Immunity protein 8 from Paenibacillaceae posed a mixed chemical problem. Its binding site combined aromatic and aliphatic side chains, which are usually best covered by nonpolar partners, with amides and charged groups, which need hydrogen bonds or countercharges to replace the water they lose on burial. The binder was a nanobody of 120 residues. All structures and binding effects described here were computed, and none was tested by experiment.

Target sequence: MLIHKKEDYILIKPSLKFLGVAFPPDSDDDFWVVLSAEIGEEGSKGVDVFYFNLTTPKRLMYVLQNQKAVFKRGLIIVDKYDYETAKKIIQDIILECKGETWHEVRSNIMKYCMSEYGD

Starting nanobody: EVQLVESGGGLVQAGGSLRLSCAASGFRVFVLVMDWYRQAPGKQRVVVASIDDDGDTDYSNSVKGRFTISRDNAKNTVYLQMNSLKPEDTAVYYCAAGPYGSPPGDPNYWGQGTQVTVSS

Backbone model:
């Protein structure tokens, strides 16, 4: 007897529990901030902390005047600062990061950002 | 609340060494640009060393080859190893923090400073 249905195993779904801003933006359209995302299993209390970079074209062009390239994991570029927009973007990203274990989910999330302790 | 606390300053003879520490709380040092500044008597505060979130370091010409910035992520602490000290290195040393891409000389947070005095 062979079972072929995908619903035969359950995927852990990550949920954004809290999004913080360590350094508030200095203007609506010229900033670079670090967002701290508390992400855990949907329906559970525990969280891991992940870090995203949020910037605007003005700030990014300023940085590129001083260096040849920018490479940052978890770099989100927006036209202006809007906390609810940033929250929605991160929620949408992590919805693609389901896995069979929390370790797998965490590894998928880290393709887009940094974590406090890595892998 | 972000806090930066420097320690390790003191009086040292020329040619000697000191190691400054900057203990951070309220944020993780590995996600930020961390700087050491110094302010000599009657002078403006200037950056001497930086370490960014990728671990890339940069130094002023006056300290390059003698000072080394490093960090310990487990202790959430940044260090400045100062070797071959000169009387000209006498200053208050400040730890500073800001996000990547911040304008030079404008970090978001500063420590209270630690005095380094180099005698001849």

Residues were numbered sequentially along each chain, without an antibody numbering scheme. Every substitution was made in the working design, meaning the best nanobody so far, and judged against it.

## Design 1: Y100N

In the binder's CDR3 loop, Y100 lay against target W32 and K72 and hydrogen-bonded to target Q67. Replacing it with asparagine left predicted binding about the same.

N100 retained only the W32 contact. Elsewhere, binder P104 left target Y62, while binder R28 bonded to the backbone of target E116 and binder F30 reached target Y117. Either the tyrosine contributed little or these additions compensated for it. The starting nanobody remained the working design.

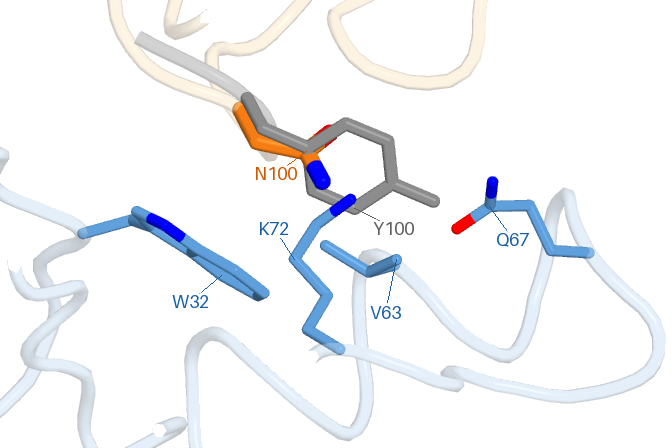
Y100N near target W32, Q67 and K72, with the old side chain in gray, the new one in orange and target residues in blue. Dashes in these pictures mark polar contacts in a single prediction; only those that persist from model to model count as bonds in the text.

## Design 2: F30E

Binder F30, in CDR1, rested on target Y51, M114, S115 and E116. With glutamate in its place, the design came out level in the prediction and was set aside.

E30 only grazed target E116, Y117 and G118. The contacts did not explain why exchanging a well-surrounded ring for an acid cost so little.

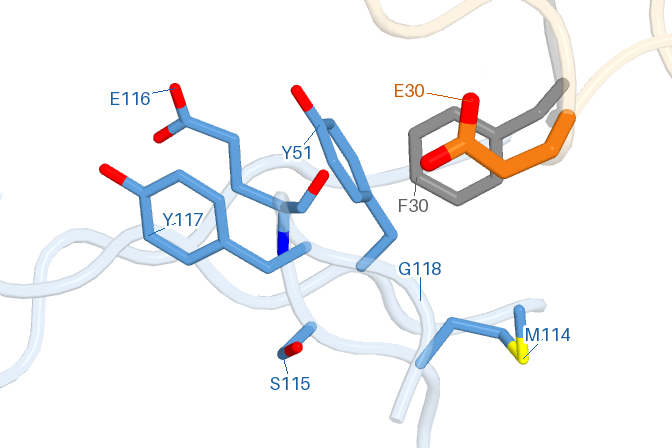
F30E beside target Y51 and the stretch from M114 to G118.

## Design 3: V31I

The neighboring binder residue, V31, touched target V34 and Y51. Enlarging it by one carbon to isoleucine was computed to be neutral, so valine stayed.

I31 held Y51 but lost V34. The extra carbon apparently found no useful space against these strand residues.

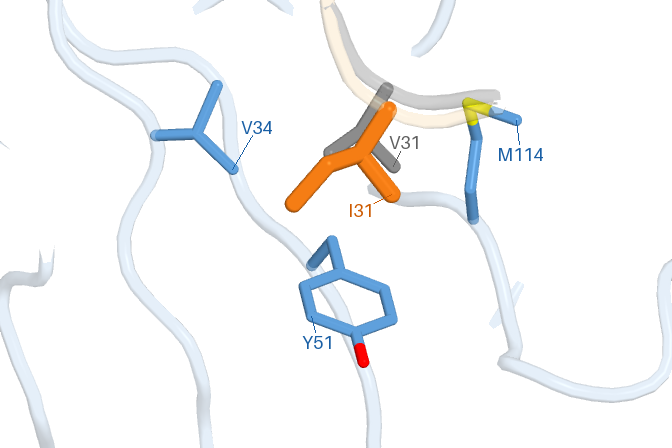
V31I with target V34, Y51 and M114.

## Design 4: N108I

Isoleucine replaced binder N108, a CDR3 residue lying against target F23. Predicted binding hardly moved, and the substitution was not kept.

I108 still met F23. Binder R28 gained a bond to the backbone of target E116 and binder F30 reached target Y117, but binder P99 and P104 left target W32 and Y62, respectively. A nonpolar side chain generally suits a phenyl ring, though the losses may have canceled any benefit.

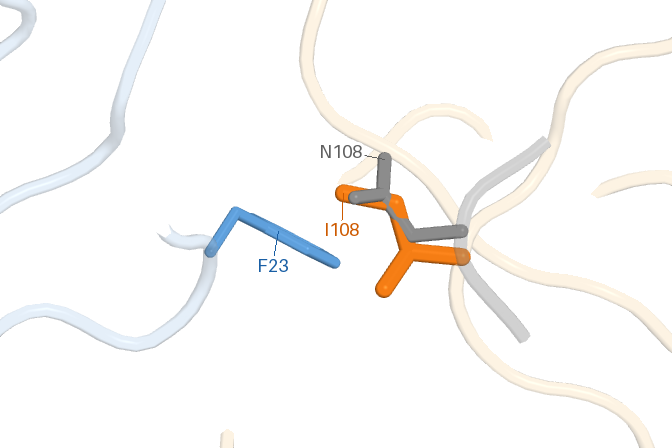
N108I next to target F23.

## Design 5: Y100V

Binder Y100, which contacted target W32 and K72 and bonded to target Q67, was changed to valine. The prediction showed neither gain nor loss, and tyrosine was retained.

V100 touched both W32 and K72 but could not make the hydrogen bond, and binder F30 picked up target Y117. Together with Y100N, this suggested that the ring and its bond to Q67 were dispensable.

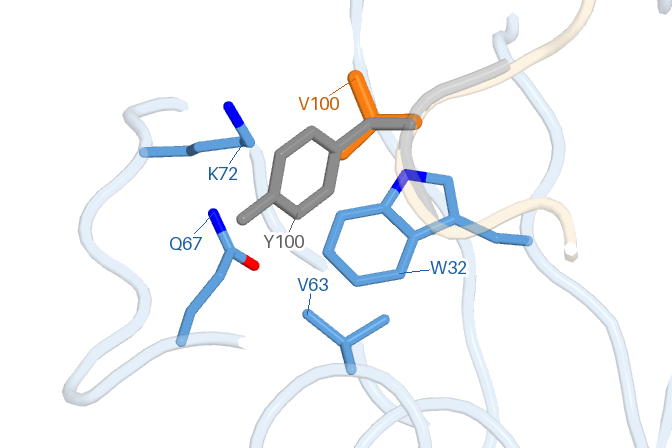
Y100V among target W32, V63, Q67 and K72.

## Design 6: R28Y

In CDR1, binder R28 lay along target Y51 and E116, forming a salt bridge with the latter. Substituting tyrosine produced a poorer predicted binder, which was discarded.

Y28 preserved the Y51 contact but no longer engaged E116. A neutral ring cannot balance a carboxylate's charge, so the missing ion pair was the likely cause.

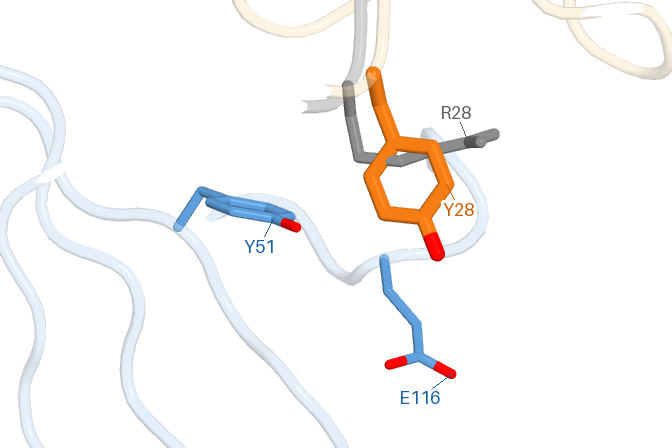
R28Y with target Y51 and E116.

## Design 7: D54Y

Binder D54, in CDR2, formed a salt bridge with target K72. Tyrosine here was computed to bind about equally well, leaving the working design unchanged.

Y54 leaned on target F71 and K72 and hydrogen-bonded to the backbone of target F71 and R73. Binder F27 also met target A22, V34 and Y51. These contacts plausibly made up for the lost salt bridge.

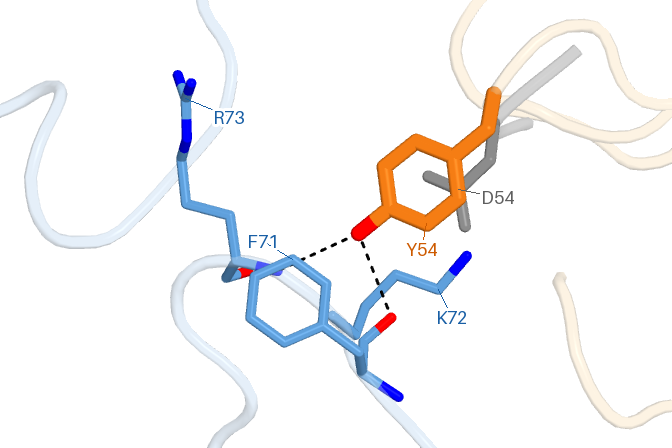
D54Y alongside target F71, K72 and R73.

## Design 8: Y109F

At the end of CDR3, binder Y109 sat against target F23. Changing it to phenylalanine made no appreciable difference to the prediction, and tyrosine stayed.

F109 maintained the contact, suggesting that the hydroxyl added little to this meeting of aromatic rings.

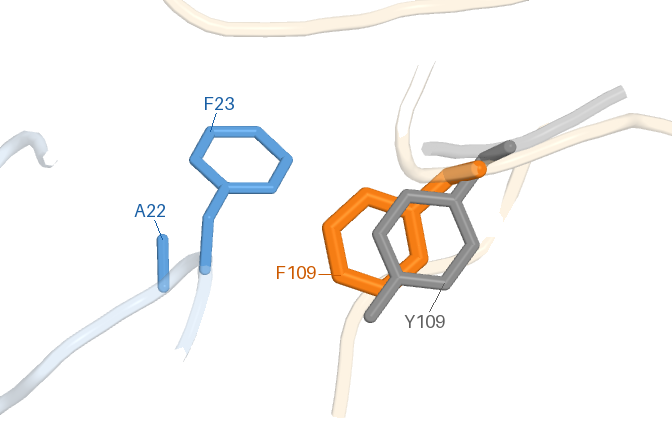
Y109F near target A22 and F23.

## Design 9: P104W

Binder P104, a CDR3 proline touching target Y62, became tryptophan. The design roughly tied with the working design in the prediction and was not carried forward.

W104 hydrogen-bonded to Y62 through its backbone, in place of the proline's packing. The large indole found no close partner, which may be why it added nothing.

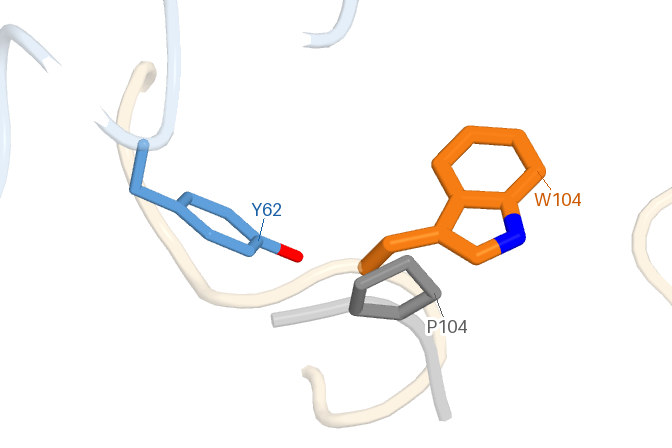
P104W beside target Y62.

## Design 10: D53Y

Tyrosine was placed at binder D53, the other CDR2 aspartate that formed a salt bridge with target K72. Predicted binding stayed much the same, so the starting nanobody remained in use.

Y53 hydrogen-bonded to target W32 and N53 and contacted target V34, N53, K72 and M114, while binder D52 took up a salt bridge with K72. However, binder R28, P99 and P104 lost their respective contacts with target Y51, W32 and Y62. Accommodating the ring may have cost as much as it returned.

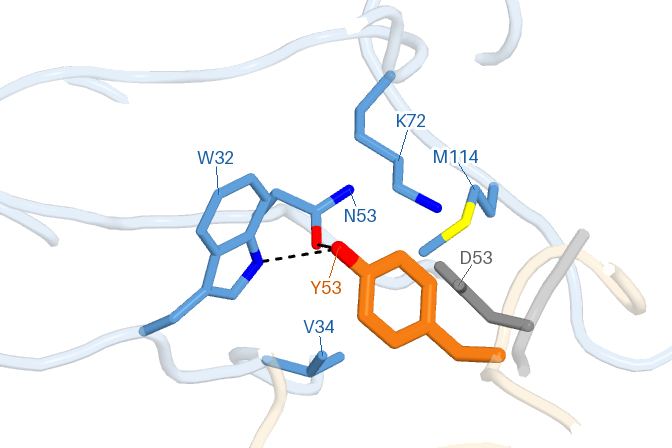
D53Y among target W32, V34, N53, K72 and M114.

## Design 11: D53Q

The same binder aspartate, D53, with its salt bridge to target K72, was changed to glutamine. The result was a large predicted gain, and this became the working design.

Q53 hydrogen-bonded to target N53 and K72 and rested against target M114. Binder framework residue N73 reached target E116, although binder P99 and P104 again left target W32 and Y62. Glutamine is longer than aspartate and can both donate and accept hydrogen bonds, which probably let it link the target's amide and lysine without tyrosine's bulk.

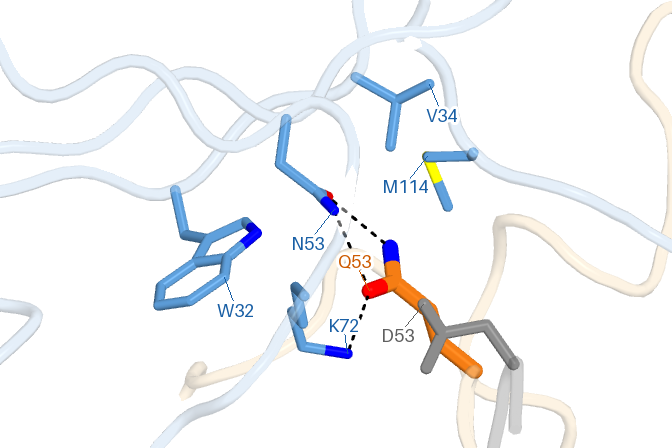
D53Q with target N53, K72 and M114.

## Design 12: L32Y

With D53Q in place, tyrosine replaced binder L32, a CDR1 residue touching target F23. This design came out far behind in the prediction and was dropped.

Y32 kept F23 and added target V34, binder V2 reached F23, and binder F30 traded target S115 for Y117 and G118. Yet the salt bridge from binder R28 to target E116 broke, and binder Q53 left target M114. The larger ring seemed to displace interactions worth more than those it created.

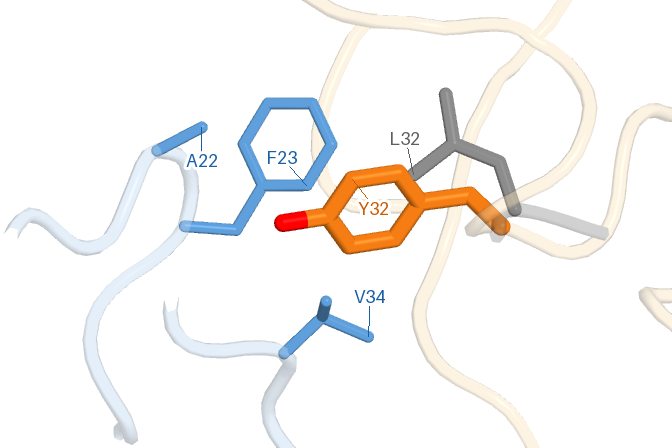
L32Y near target A22, F23 and V34.

## Design 13: V31W

In the working design, binder V31 nestled among target V34, Y51 and M114. Tryptophan at this position was computed to be strongly unfavorable and was rejected.

W31 touched target A22 and Y51, giving up V34 and M114. Binder R28 lost target Y51, and binder F30 lost target M114 and S115. The indole was probably too large for the valine's space and pushed CDR1 out of position, which a new salt bridge from binder D52 to target K72 did not offset.

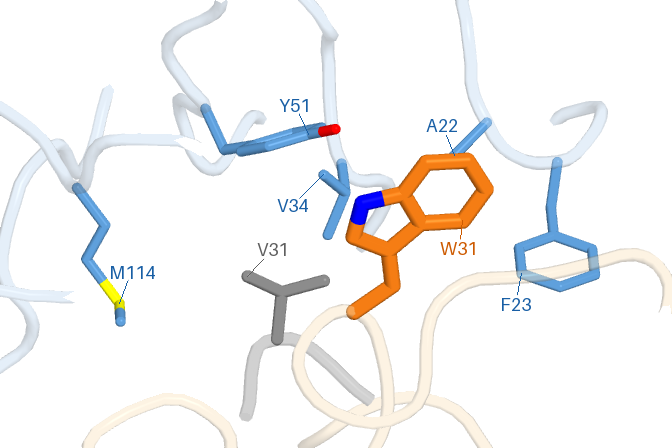
V31W with target A22, V34, Y51 and M114.

## Design 14: P103K

Binder P103, in CDR3, lay against Y62 on a target helix. Changing it to lysine brought a predicted loss, so proline stayed.

K103 contacted target R59 and Y62 and formed a salt bridge with target D30, but its positive charge sat close to that of R59. Binder G101 and D106 gained polar interactions with R59, while binder R28 lost its salt bridge to target E116 and binder V31 and N73 left target M114 and E116. Charge repulsion and these distant losses may both have contributed.

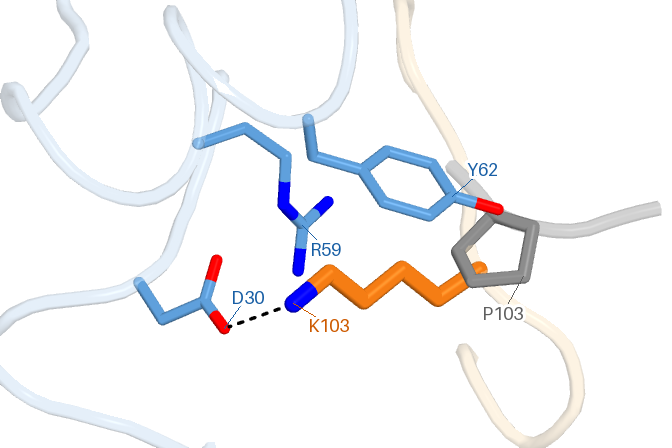
P103K beside target D30, R59 and Y62.

## Design 15: P99N

Asparagine replaced binder P99, a CDR3 residue that now touched only target F23. The design was a better predicted binder and became the working design, carrying D53Q/P99N.

N99 contacted target F23, W32 and V33 and hydrogen-bonded to the W32 backbone. Binder V2 and A97 also closed around F23, though binder Y109 lost a bond to the backbone of target A22. The gain plausibly came from a hydrogen bond that proline's side chain could not offer, along with fuller coverage of F23.

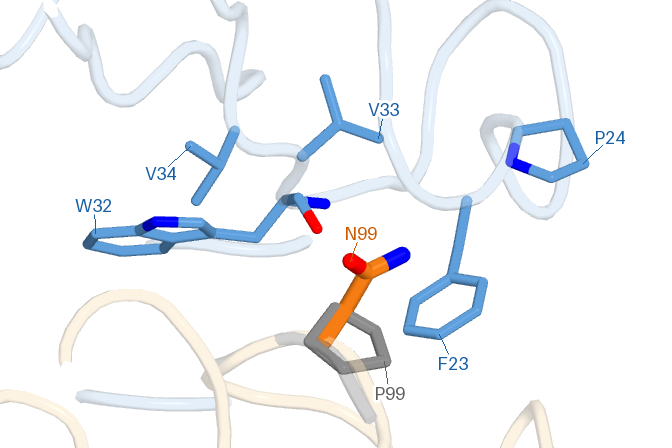
P99N among target F23, W32 and V33.

## Design 16: V31L

Binder V31, still in contact with target V34, Y51 and M114, was changed to leucine. The substitution was computed to be unfavorable and was not kept.

L31 touched the same residues, so the contacts alone did not explain the loss. With isoleucine tolerated and tryptophan strongly disfavored, the position appeared to prefer a compact side chain branched at the beta carbon, next to the backbone.

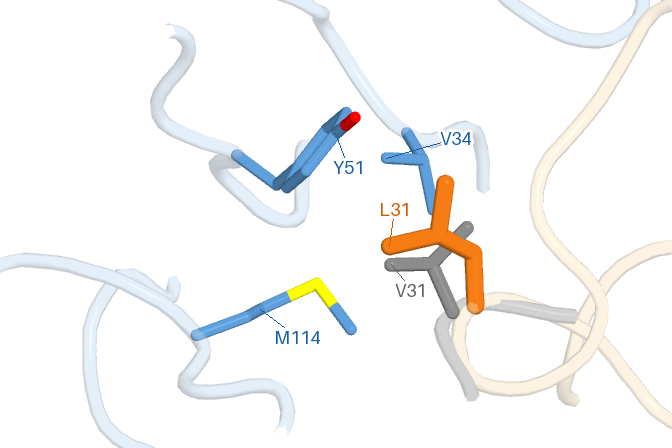
V31L against target V34, Y51 and M114.

## Design 17: G101W

Binder G101, in CDR3, only brushed target R59, Y62 and V63. Introducing tryptophan left the prediction essentially unchanged, and glycine was retained.

W101 lay against target Y62, V63 and N66 and bonded to R59 through its own backbone, while the backbone of binder A74 bonded to target Y117. In exchange, binder Q53 lost its bond to target N53, and binder N99 and Y100 lost packing against target W32 and V63. The additions and losses presumably balanced.

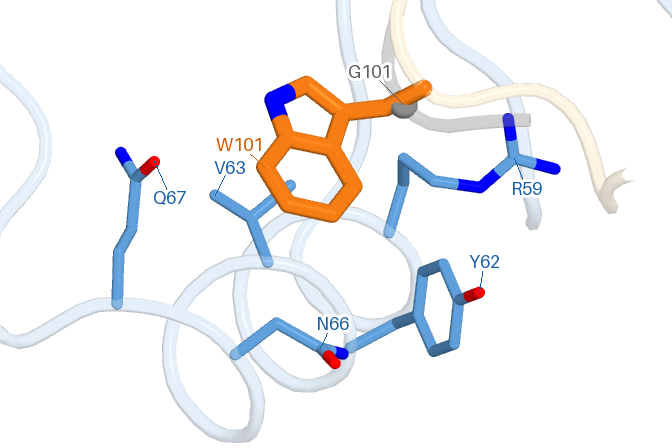
G101W near target R59, Y62, V63 and N66.

## The final design and what the target favored

The best design overall was D53Q/P99N, which came out far ahead of the starting nanobody in the prediction, with a confidently modeled interface.

Final sequence: EVQLVESGGGLVQAGGSLRLSCAASGFRVFVLVMDWYRQAPGKQRVVVASIDQDGDTDYSNSVKGRFTISRDNAKNTVYLQMNSLKPEDTAVYYCAAGNYGSPPGDPNYWGQGTQVTVSS

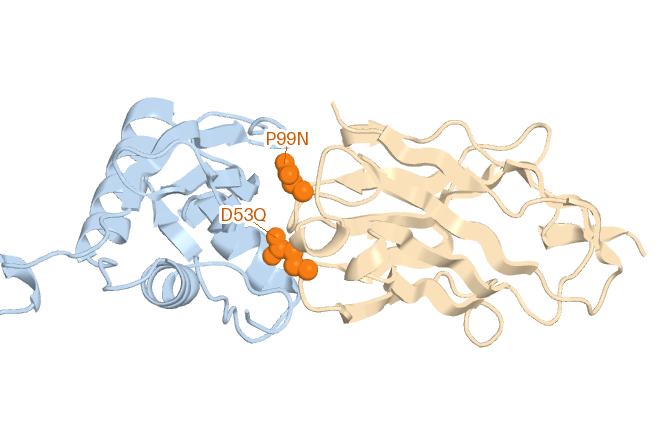
The whole final complex, with the target in pale blue, the binder in pale orange and the D53Q/P99N side chains as orange spheres.

The predictions favored neutral amides where the target offered hydrogen-bond partners: glutamine at binder position 53, linking target N53 and K72, and asparagine at 99, reaching the backbone of target W32. In CDR1, they favored arginine at 28 opposite target E116, a compact beta-branched residue at 31 against target Y51, and leucine over tyrosine at 32. That leucine joined binder V2, A97, N99, N108 and Y109 around target F23.

Binder positions 30, 54, 100, 101, 104, 108 and 109 tolerated the substitutions tried without predicted benefit. The changes to avoid, according to the predictions, were bulky aromatics at 31 or 32, leucine at 31, loss of the arginine at 28, and lysine at 103 near target R59. New contacts were a poor guide when they came at the expense of the existing fit of CDR1 against target Y51, M114 and E116.